A lysine stands out from a short, alanine-rich helix on our target, an NlpC/P60 family protein from Nonomuraea pusilla. It offers a binder both a positive charge and a hydrocarbon stem to lean on. The binder is a nanobody, numbered sequentially along its chain.

Here is the target: MSKRGIPYVWGGTTDRGYDCSGLTLKAYAAAGIELPRTAEEQYNAFTRKIAWDDLKPGDLVFFHGLGHVGMISRPGYMVHAPHTGDVVKEEQLSAWRKDSFVGAVRPDRKGVERWAQIQKQRRAPAPAMPTATL

And here is the starting design: QVQLQESGGGLVQAGGSLRLSCAASGSTSSIFVMGWYRQAPGKEREQVAGIIFGVLTFYADSVKGRFTISRDNDTVYLQMNSLKPEDTAVYYCAANTFDFRRGGRGYEYWGQGTQVTVSS

The two are predicted to dock like this:
């Protein structure tokens, strides 16, 4: 699908500003939904998991044991930052991606509010910072 | 390096409609989210609507069912129906791009605003 607002870029580089979960965080902050910082936290903040065959635009999709997260941009495609220092790109979801798929979530304001309340009632965990593999 | 210009504001009677436009120029191919905010006199700026990747939309509860955001290329629209005096505000367009050297959680680029006045 042609995407004038979402550039297709192969193999370029950008200055460091965000990793994979930073992209999703910035996108949802613009919608007034403040996601947790890391991919693992973003996955765990929302108890409803979305099946591969039910993915819709806006869903966060996770790969490689929660080491990578992207956001569905249109049917069969995601936008992601594949690796710190790589360009943001839209990628068709292939069999390779399905094979490494861990799960998906559909962020909403109630889920973020529940997560924030849970963190107030706990000692501060020290979550691992996931890294992109592709 | 993105510029946003709002238009379509004005005076309208309660129950009426207006359509706001926001034209983006400059390095627009990297814009992945656009939105509308408003600020009434004496109140804090509040989010009205947004559109991510041209497809995923969200709305403040106060405008759901009355306002519709849409995007066509580098222009975002806000169709405002069934307007109420409470909708009177300056409406601002905002955008984010894939340029991650600009930090922060909020919108990177803002327009100058367009006045909407709804008379009773």

Every structure and effect we discuss comes from computer prediction, and real binding may differ.

That lysine is the target's Lys26. At the start, the binder's Phe32 and Asn96 rest against it, and Glu108 pairs with its charge. Further along the helix, the target's Ala30 and Ala31 meet the binder's Val33, Gln47, Phe58 and Tyr107, while binder Phe53 reaches the strand residues Met71 and Val79. Each variant is made from the best design so far and compared with it.

We begin in CDR1 with Phe32 to Leu, which is predicted to be harmless. The phenylalanine lies against the target's Lys26 and Ala27; the leucine keeps Lys26 and trades Ala27 for Leu23. Elsewhere, binder Phe100 slips off Gly17. Either hydrophobic side chain seems able to cover this patch, and with nothing gained, we keep Phe32.

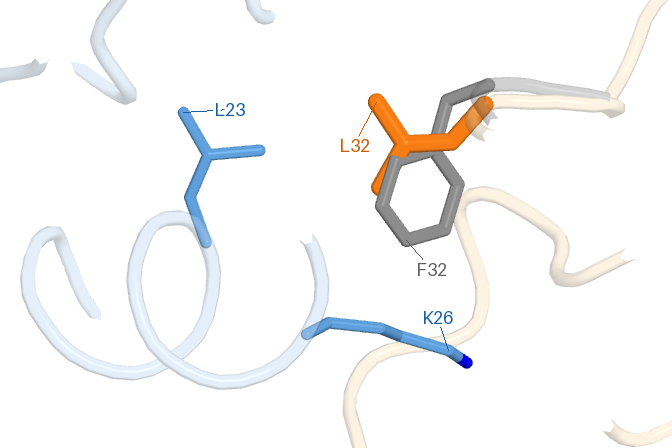
Phe32 to Leu beside Leu23 and Lys26, with the old binder laid onto the new pose, the old side chain gray, the new one orange and target residues blue. Throughout, dashed lines are the polar contacts of just the one model drawn; the description keeps to bonds found in a majority of the models.

In CDR3, Tyr107 to Met is predicted to strengthen binding. The tyrosine sits on the target's Ala30 and hydrogen bonds to its backbone. Methionine gives up that bond and settles on Ala29, while binder Asn96 gains a hydrogen bond to the backbone of Lys26 and Phe100 leaves Gly17. A flexible, nonpolar chain may fit these small alanines more easily than a rigid ring. We carry Met107 forward.

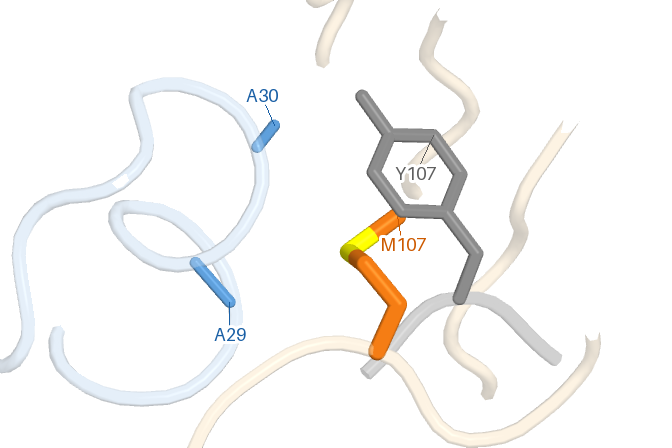
Tyr107 to Met, with the target's Ala29 and Ala30.

Phe32 to Tyr together with Arg105 to His gives a poorer predicted binder. Before the change, Phe32 covers the target's Leu23, Lys26 and Ala27, and Arg105 forms a salt bridge with Glu34. Afterwards the binder cannot be placed reliably, so we have no new contacts to read. A hydroxyl on a hydrophobic patch could be costly, as could histidine in place of the arginine, but we cannot separate the two.

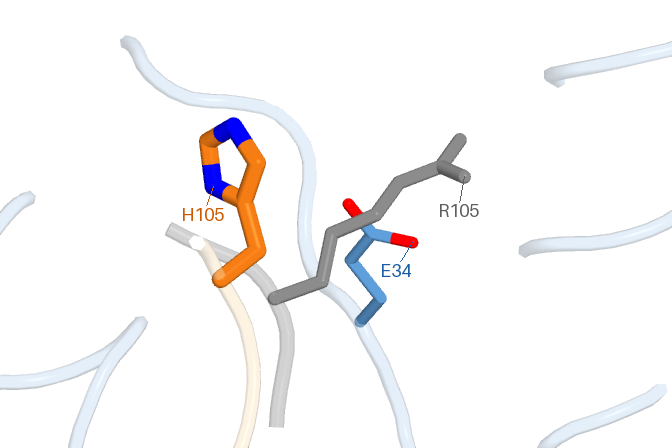
Arg105 to His near the target's Glu34, with the variant laid onto the earlier design's pose.

With Ile51 to Val in CDR2, computed binding stays about level. Both side chains only graze the target's Ala30, so removing one carbon changes little, although binder Arg101 loses its contact with Arg16. Ile51 stays.

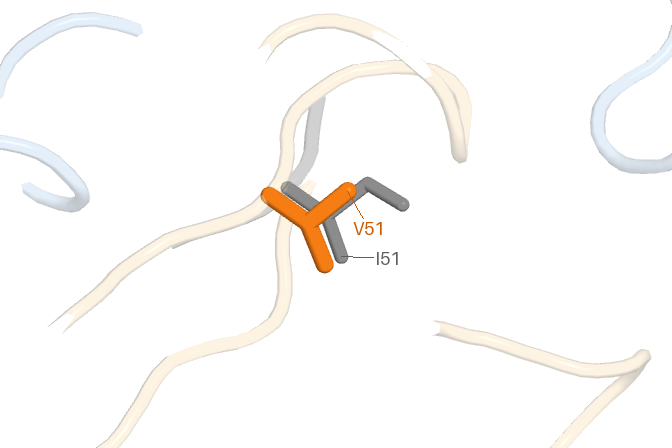
Ile51 to Val, with no target residue near enough to be drawn.

Arg105 to Gly also leaves predicted binding much as it is. The salt bridge to the target's Glu34 disappears, glycine only brushes Leu25, Ala29 and Glu34, and binder Gln47 picks up a contact with Ala30. The bridge appears dispensable, perhaps because water competes well for charges at the edge of an interface. We retain the arginine.

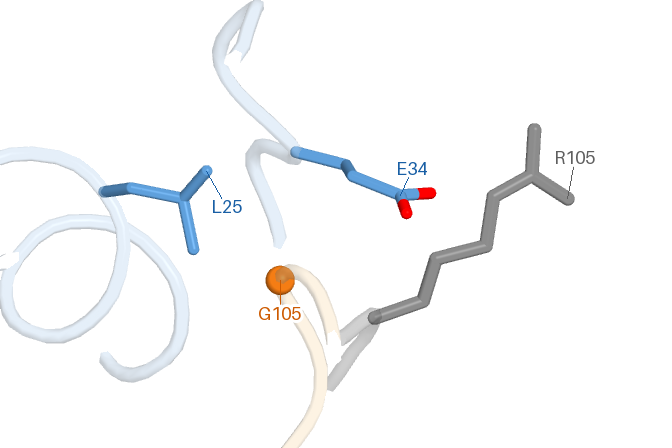
Arg105 to Gly, with the target's Leu25 and Glu34.

Back in CDR1, Val33 to Ala makes computed binding go up sharply. Valine presses on the target's Ala27 and Ala30, whereas alanine hardly reaches them. Binder Met107 now extends onto Ala30, but Ile52 leaves that residue, and the backbones of Thr97 and Asp99 lose their hydrogen bonds to Lys26. Those contacts alone do not explain so large a gain. One reasonable inference is that the branched valine crowds the helix and a methyl group lets it seat more comfortably. Ala33 joins Met107 in the best design so far.

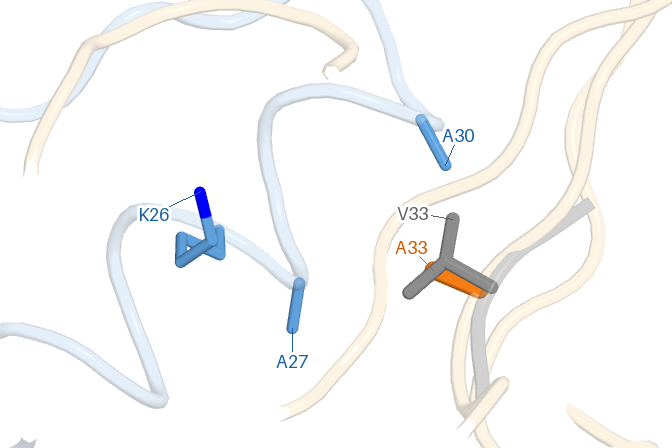
Val33 to Ala, facing the target's Lys26, Ala27 and Ala30.

Arg101 to Trp, in CDR3, is predicted to be neutral. The arginine has no lasting contact with the target, and the tryptophan just skims Arg16. Binder Phe32 gains Tyr18, and the backbone of Gly106 bonds to Lys26, but in this pose the large ring has almost nothing to lie against. We set this variant aside.

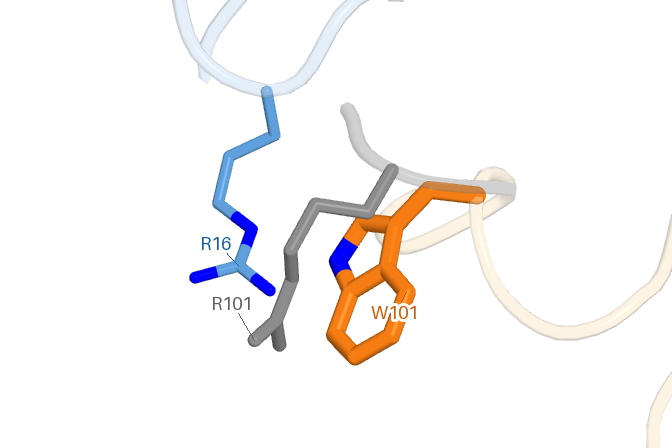
Arg101 to Trp, next to the target's Arg16.

Next door, Arg102 to Asn makes no appreciable difference to predicted binding. Old and new side chains alike sit at the very fringe of the target's Lys26. Removing a positive charge near a lysine might sound useful, but they probably meet too loosely for it to matter. The design is unchanged.

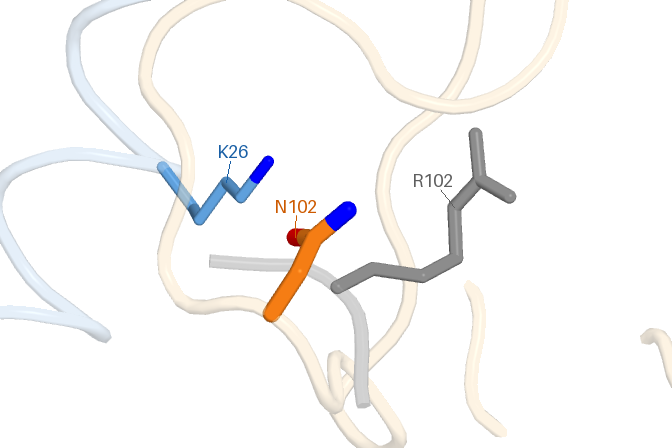
Arg102 to Asn, with the target's Lys26.

When we combine Leu56 to Ser with Phe58 to Ile, predicted binding is much weaker. Leucine rests on the target's Pro57, and serine finds no steady partner. Isoleucine keeps the phenylalanine's contacts with Tyr28 and Ala31 and adds the target's Ile33, yet the pose shifts and binder Phe53 comes away from Met71 and Val79. These CDR2 side chains seem to work as one hydrophobic surface, though we cannot say which replacement disturbs it more.

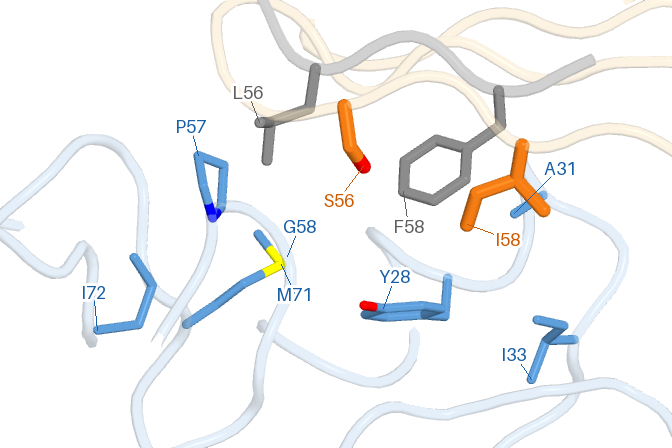
Leu56 to Ser and Phe58 to Ile, among target residues including Tyr28, Ala31, Ile33, Pro57 and Met71.

Ala33 to Val with Asn96 to His is predicted to be very harmful. The binder adopts a different pose, with valine on the target's Ala31 instead of near Ala27 and Ala30. Histidine lands on Ala30, abandoning the asparagine's contact with Lys26 and the hydrogen bond to its backbone. We have already seen valine do worse at position 33, so histidine's own share is uncertain. The result fits the idea that there is little spare room against the helix.

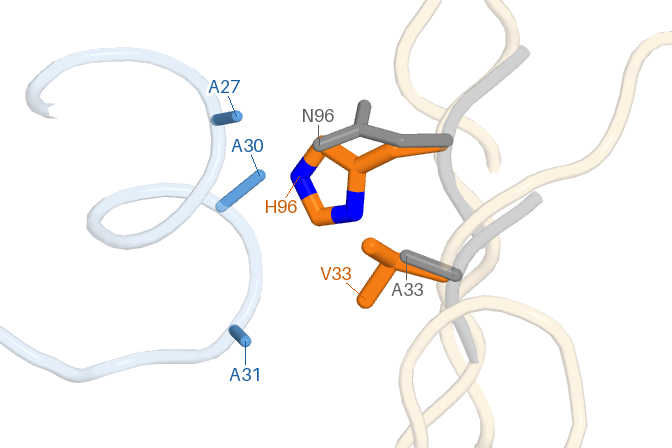
Ala33 to Val and Asn96 to His near the target's Ala27, Ala30 and Ala31, with the old binder laid onto the new pose.

For Phe100 to Tyr with Gly104 to Asp, computed binding holds roughly steady. Tyrosine reaches the target's Tyr18, where phenylalanine has no stable contact. Position 104 goes from brushing Leu25 and Lys26 to bonding with Lys26 through its backbone, as Gly106 now does too. Binder Arg102 pairs with Asp19 but also approaches the like-charged Arg37, and Glu108 loses its salt bridge to Lys26. Gains and losses may simply cancel, and we keep neither replacement.

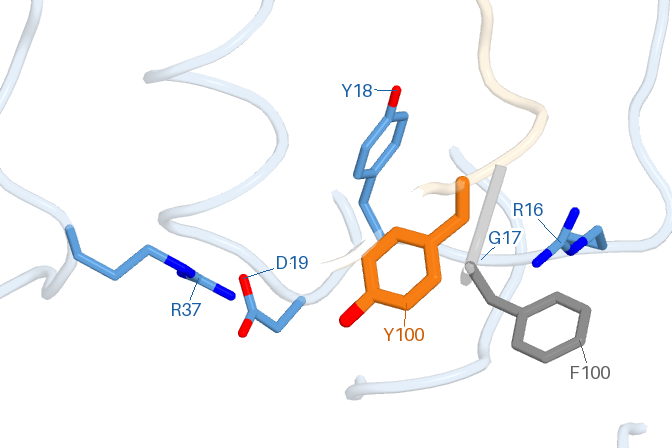
Phe100 to Tyr, with the target's Arg16, Gly17, Tyr18, Asp19 and Arg37.

Arg102 to Gly is predicted to be harmless. The arginine's faint contact with the target's Lys26 goes, and the backbone of binder Gly106 bonds to that lysine. Since even removing the side chain has little effect, position 102 appears to contribute little here. Arg102 remains for now.

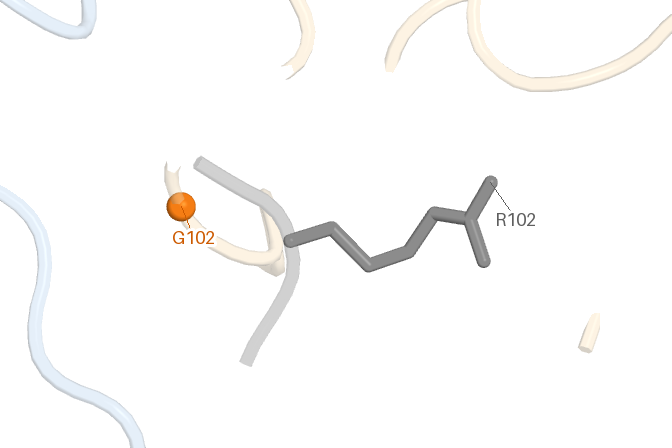
Arg102 to Gly, with the old binder laid onto the new pose and no target residue close enough to show.

Phe58 to Asp is predicted to weaken binding severely. The ring lies against the target's Tyr28 and Ala31; aspartate keeps Ala31, loses Tyr28 and forms a salt bridge with Arg109. A new charge pair can look attractive, but here it probably cannot repay the loss of aromatic packing and the cost of drawing a carboxylate out of water. Phe58 stays.

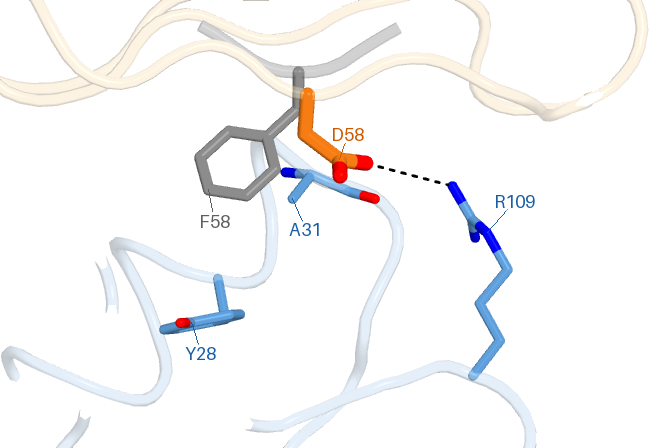
Phe58 to Asp, with the target's Tyr28, Ala31 and Arg109.

Thr97 to Leu yields a far poorer predicted binder. The threonine makes only slight contact with the target's Lys26, and the variant has no dependable pose, so the interface contacts do not explain the drop. Threonine may help shape the base of CDR3 in a way that leucine cannot.

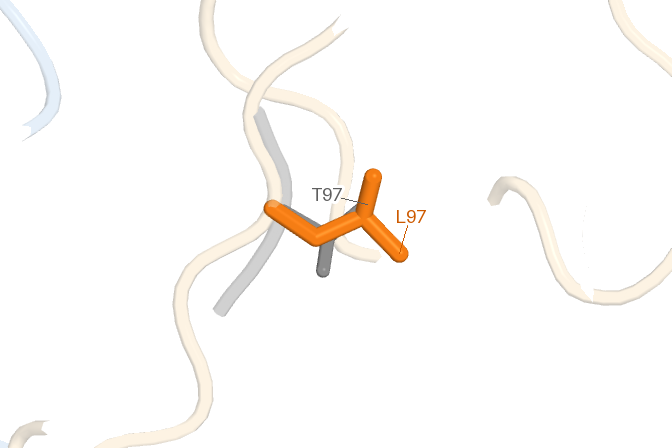
Thr97 to Leu, with the variant laid onto the earlier design's pose and no target residue within drawing range.

With Asn96 to Asp and Met107 to Glu, computed binding falls steeply. Asparagine lies against the target's Lys26 and bonds to its backbone, while methionine covers Ala29 and Ala30. No trustworthy pose emerges for the two acids. Aspartate lacks the amide that can donate a hydrogen bond to a backbone carbonyl, and glutamate brings charge to a nonpolar patch. Either could be responsible, despite the positive lysine nearby.

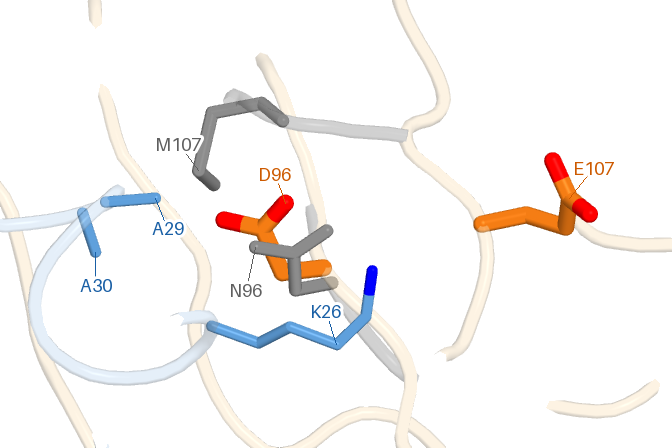
Asn96 to Asp and Met107 to Glu near the target's Lys26, Ala29 and Ala30, with the variant laid onto the earlier design's pose.

Val55 to His together with Arg101 to Trp is predicted to be helpful. Valine scarcely meets the target's Ser73, while histidine hydrogen bonds to its backbone. The pose shifts, and where arginine has no steady partner, tryptophan now nestles among Tyr18, Gly22, Lys26 and Arg37. The backbone of binder Gly106 also bonds to Lys26. Remember that this tryptophan alone is predicted to be neutral. Histidine may therefore help directly, or favor a pose in which the ring becomes useful. Both enter the best design so far.

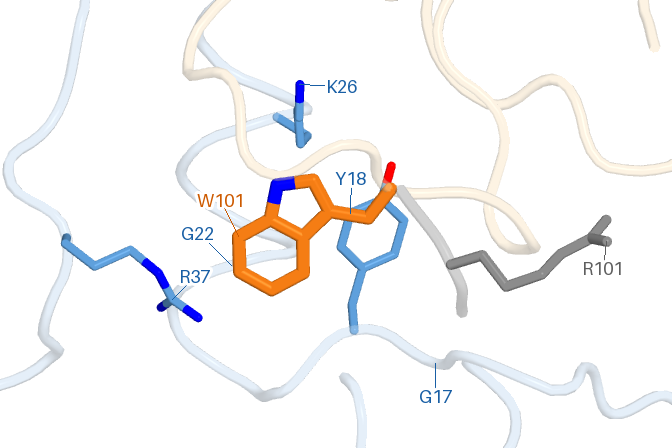
Arg101 to Trp among the target's Gly17, Tyr18, Gly22, Lys26 and Arg37, with the old binder laid onto the new pose.

After Phe98 to Ser and Arg102 to Asn, predicted binding is stronger. Phenylalanine touches the target's Leu23 and Val88; serine keeps Val88 and hydrogen bonds to the backbone of Gly11. Binder Phe32 and Phe53 both gain contact with the target's Trp10, perhaps because the smaller residue makes room. Position 102 has no steady contact before or after, and asparagine there changed little earlier. That points toward the serine, although it is never tested alone. We carry both forward.

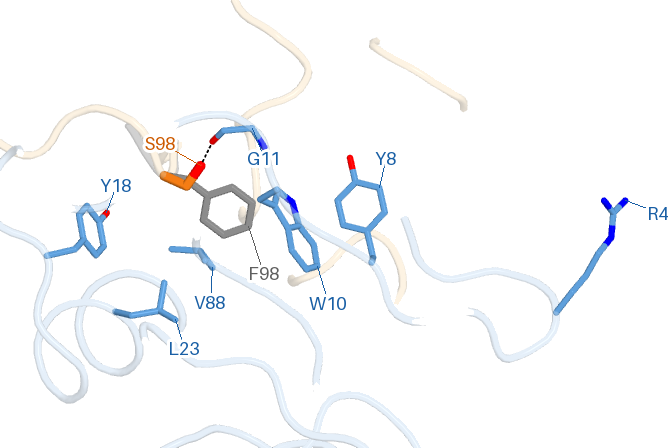
Phe98 to Ser, with target residues including Trp10, Gly11, Tyr18, Leu23 and Val88.

Glu108 to Asp leaves computed binding essentially unchanged. The shorter acid still forms the salt bridge with the target's Lys26, while binder Arg105 loses its bridge to Glu34. Either length seems to reach the lysine, and we keep Glu108.

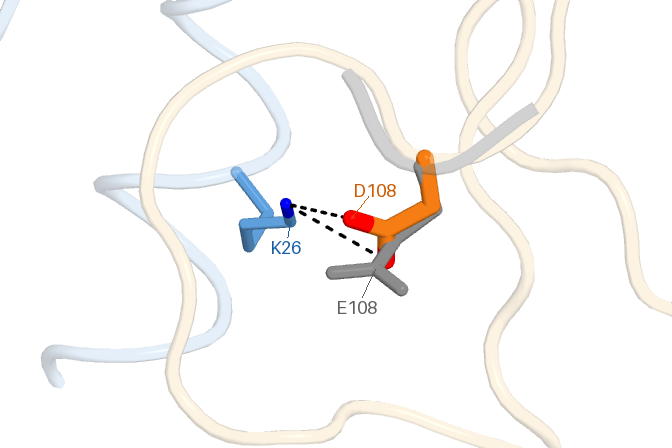
Glu108 to Asp, with the target's Lys26.

The overall best design thus carries Val33 to Ala, Val55 to His, Phe98 to Ser, Arg101 to Trp, Arg102 to Asn and Tyr107 to Met. It is a much better predicted binder than the starting design, and its interface is modelled with confidence.

Its sequence is: QVQLQESGGGLVQAGGSLRLSCAASGSTSSIFAMGWYRQAPGKEREQVAGIIFGHLTFYADSVKGRFTISRDNDTVYLQMNSLKPEDTAVYYCAANTSDFWNGGRGMEYWGQGTQVTVSS

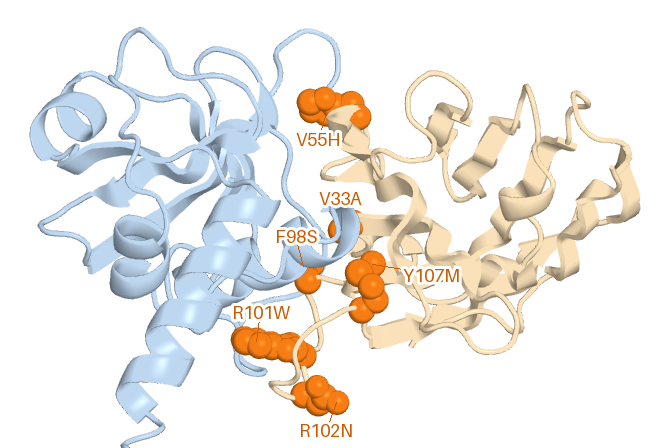
The whole final complex, with the target pale blue, the binder pale orange and the side chains that differ from the start as orange spheres.

So what does this target want? The predictions favor a close, largely nonpolar fit along its helix: a tiny alanine at binder position 33, a flexible methionine at 107 over Ala29 and Ala30, and phenylalanine or leucine at 32. Around the target's Lys26, they support keeping Asn96 and Thr97, with either acid serving at 108. In CDR2 they favor the hydrophobic group of Phe53, Leu56 and Phe58, with that last ring against the target's Tyr28 and Ala31.

Toward the edges, the predictions favor His55 reaching the backbone of Ser73 in combination with Trp101 against Tyr18, and probably a small polar residue at 98 beside Gly11. Binder positions 51, 102 and 105 tolerate the single replacements tried. What they warn against is extra bulk at 33, leucine at 97, acids at 96 and 107 together, and trading the hydrophobic packing at 58 for a salt bridge.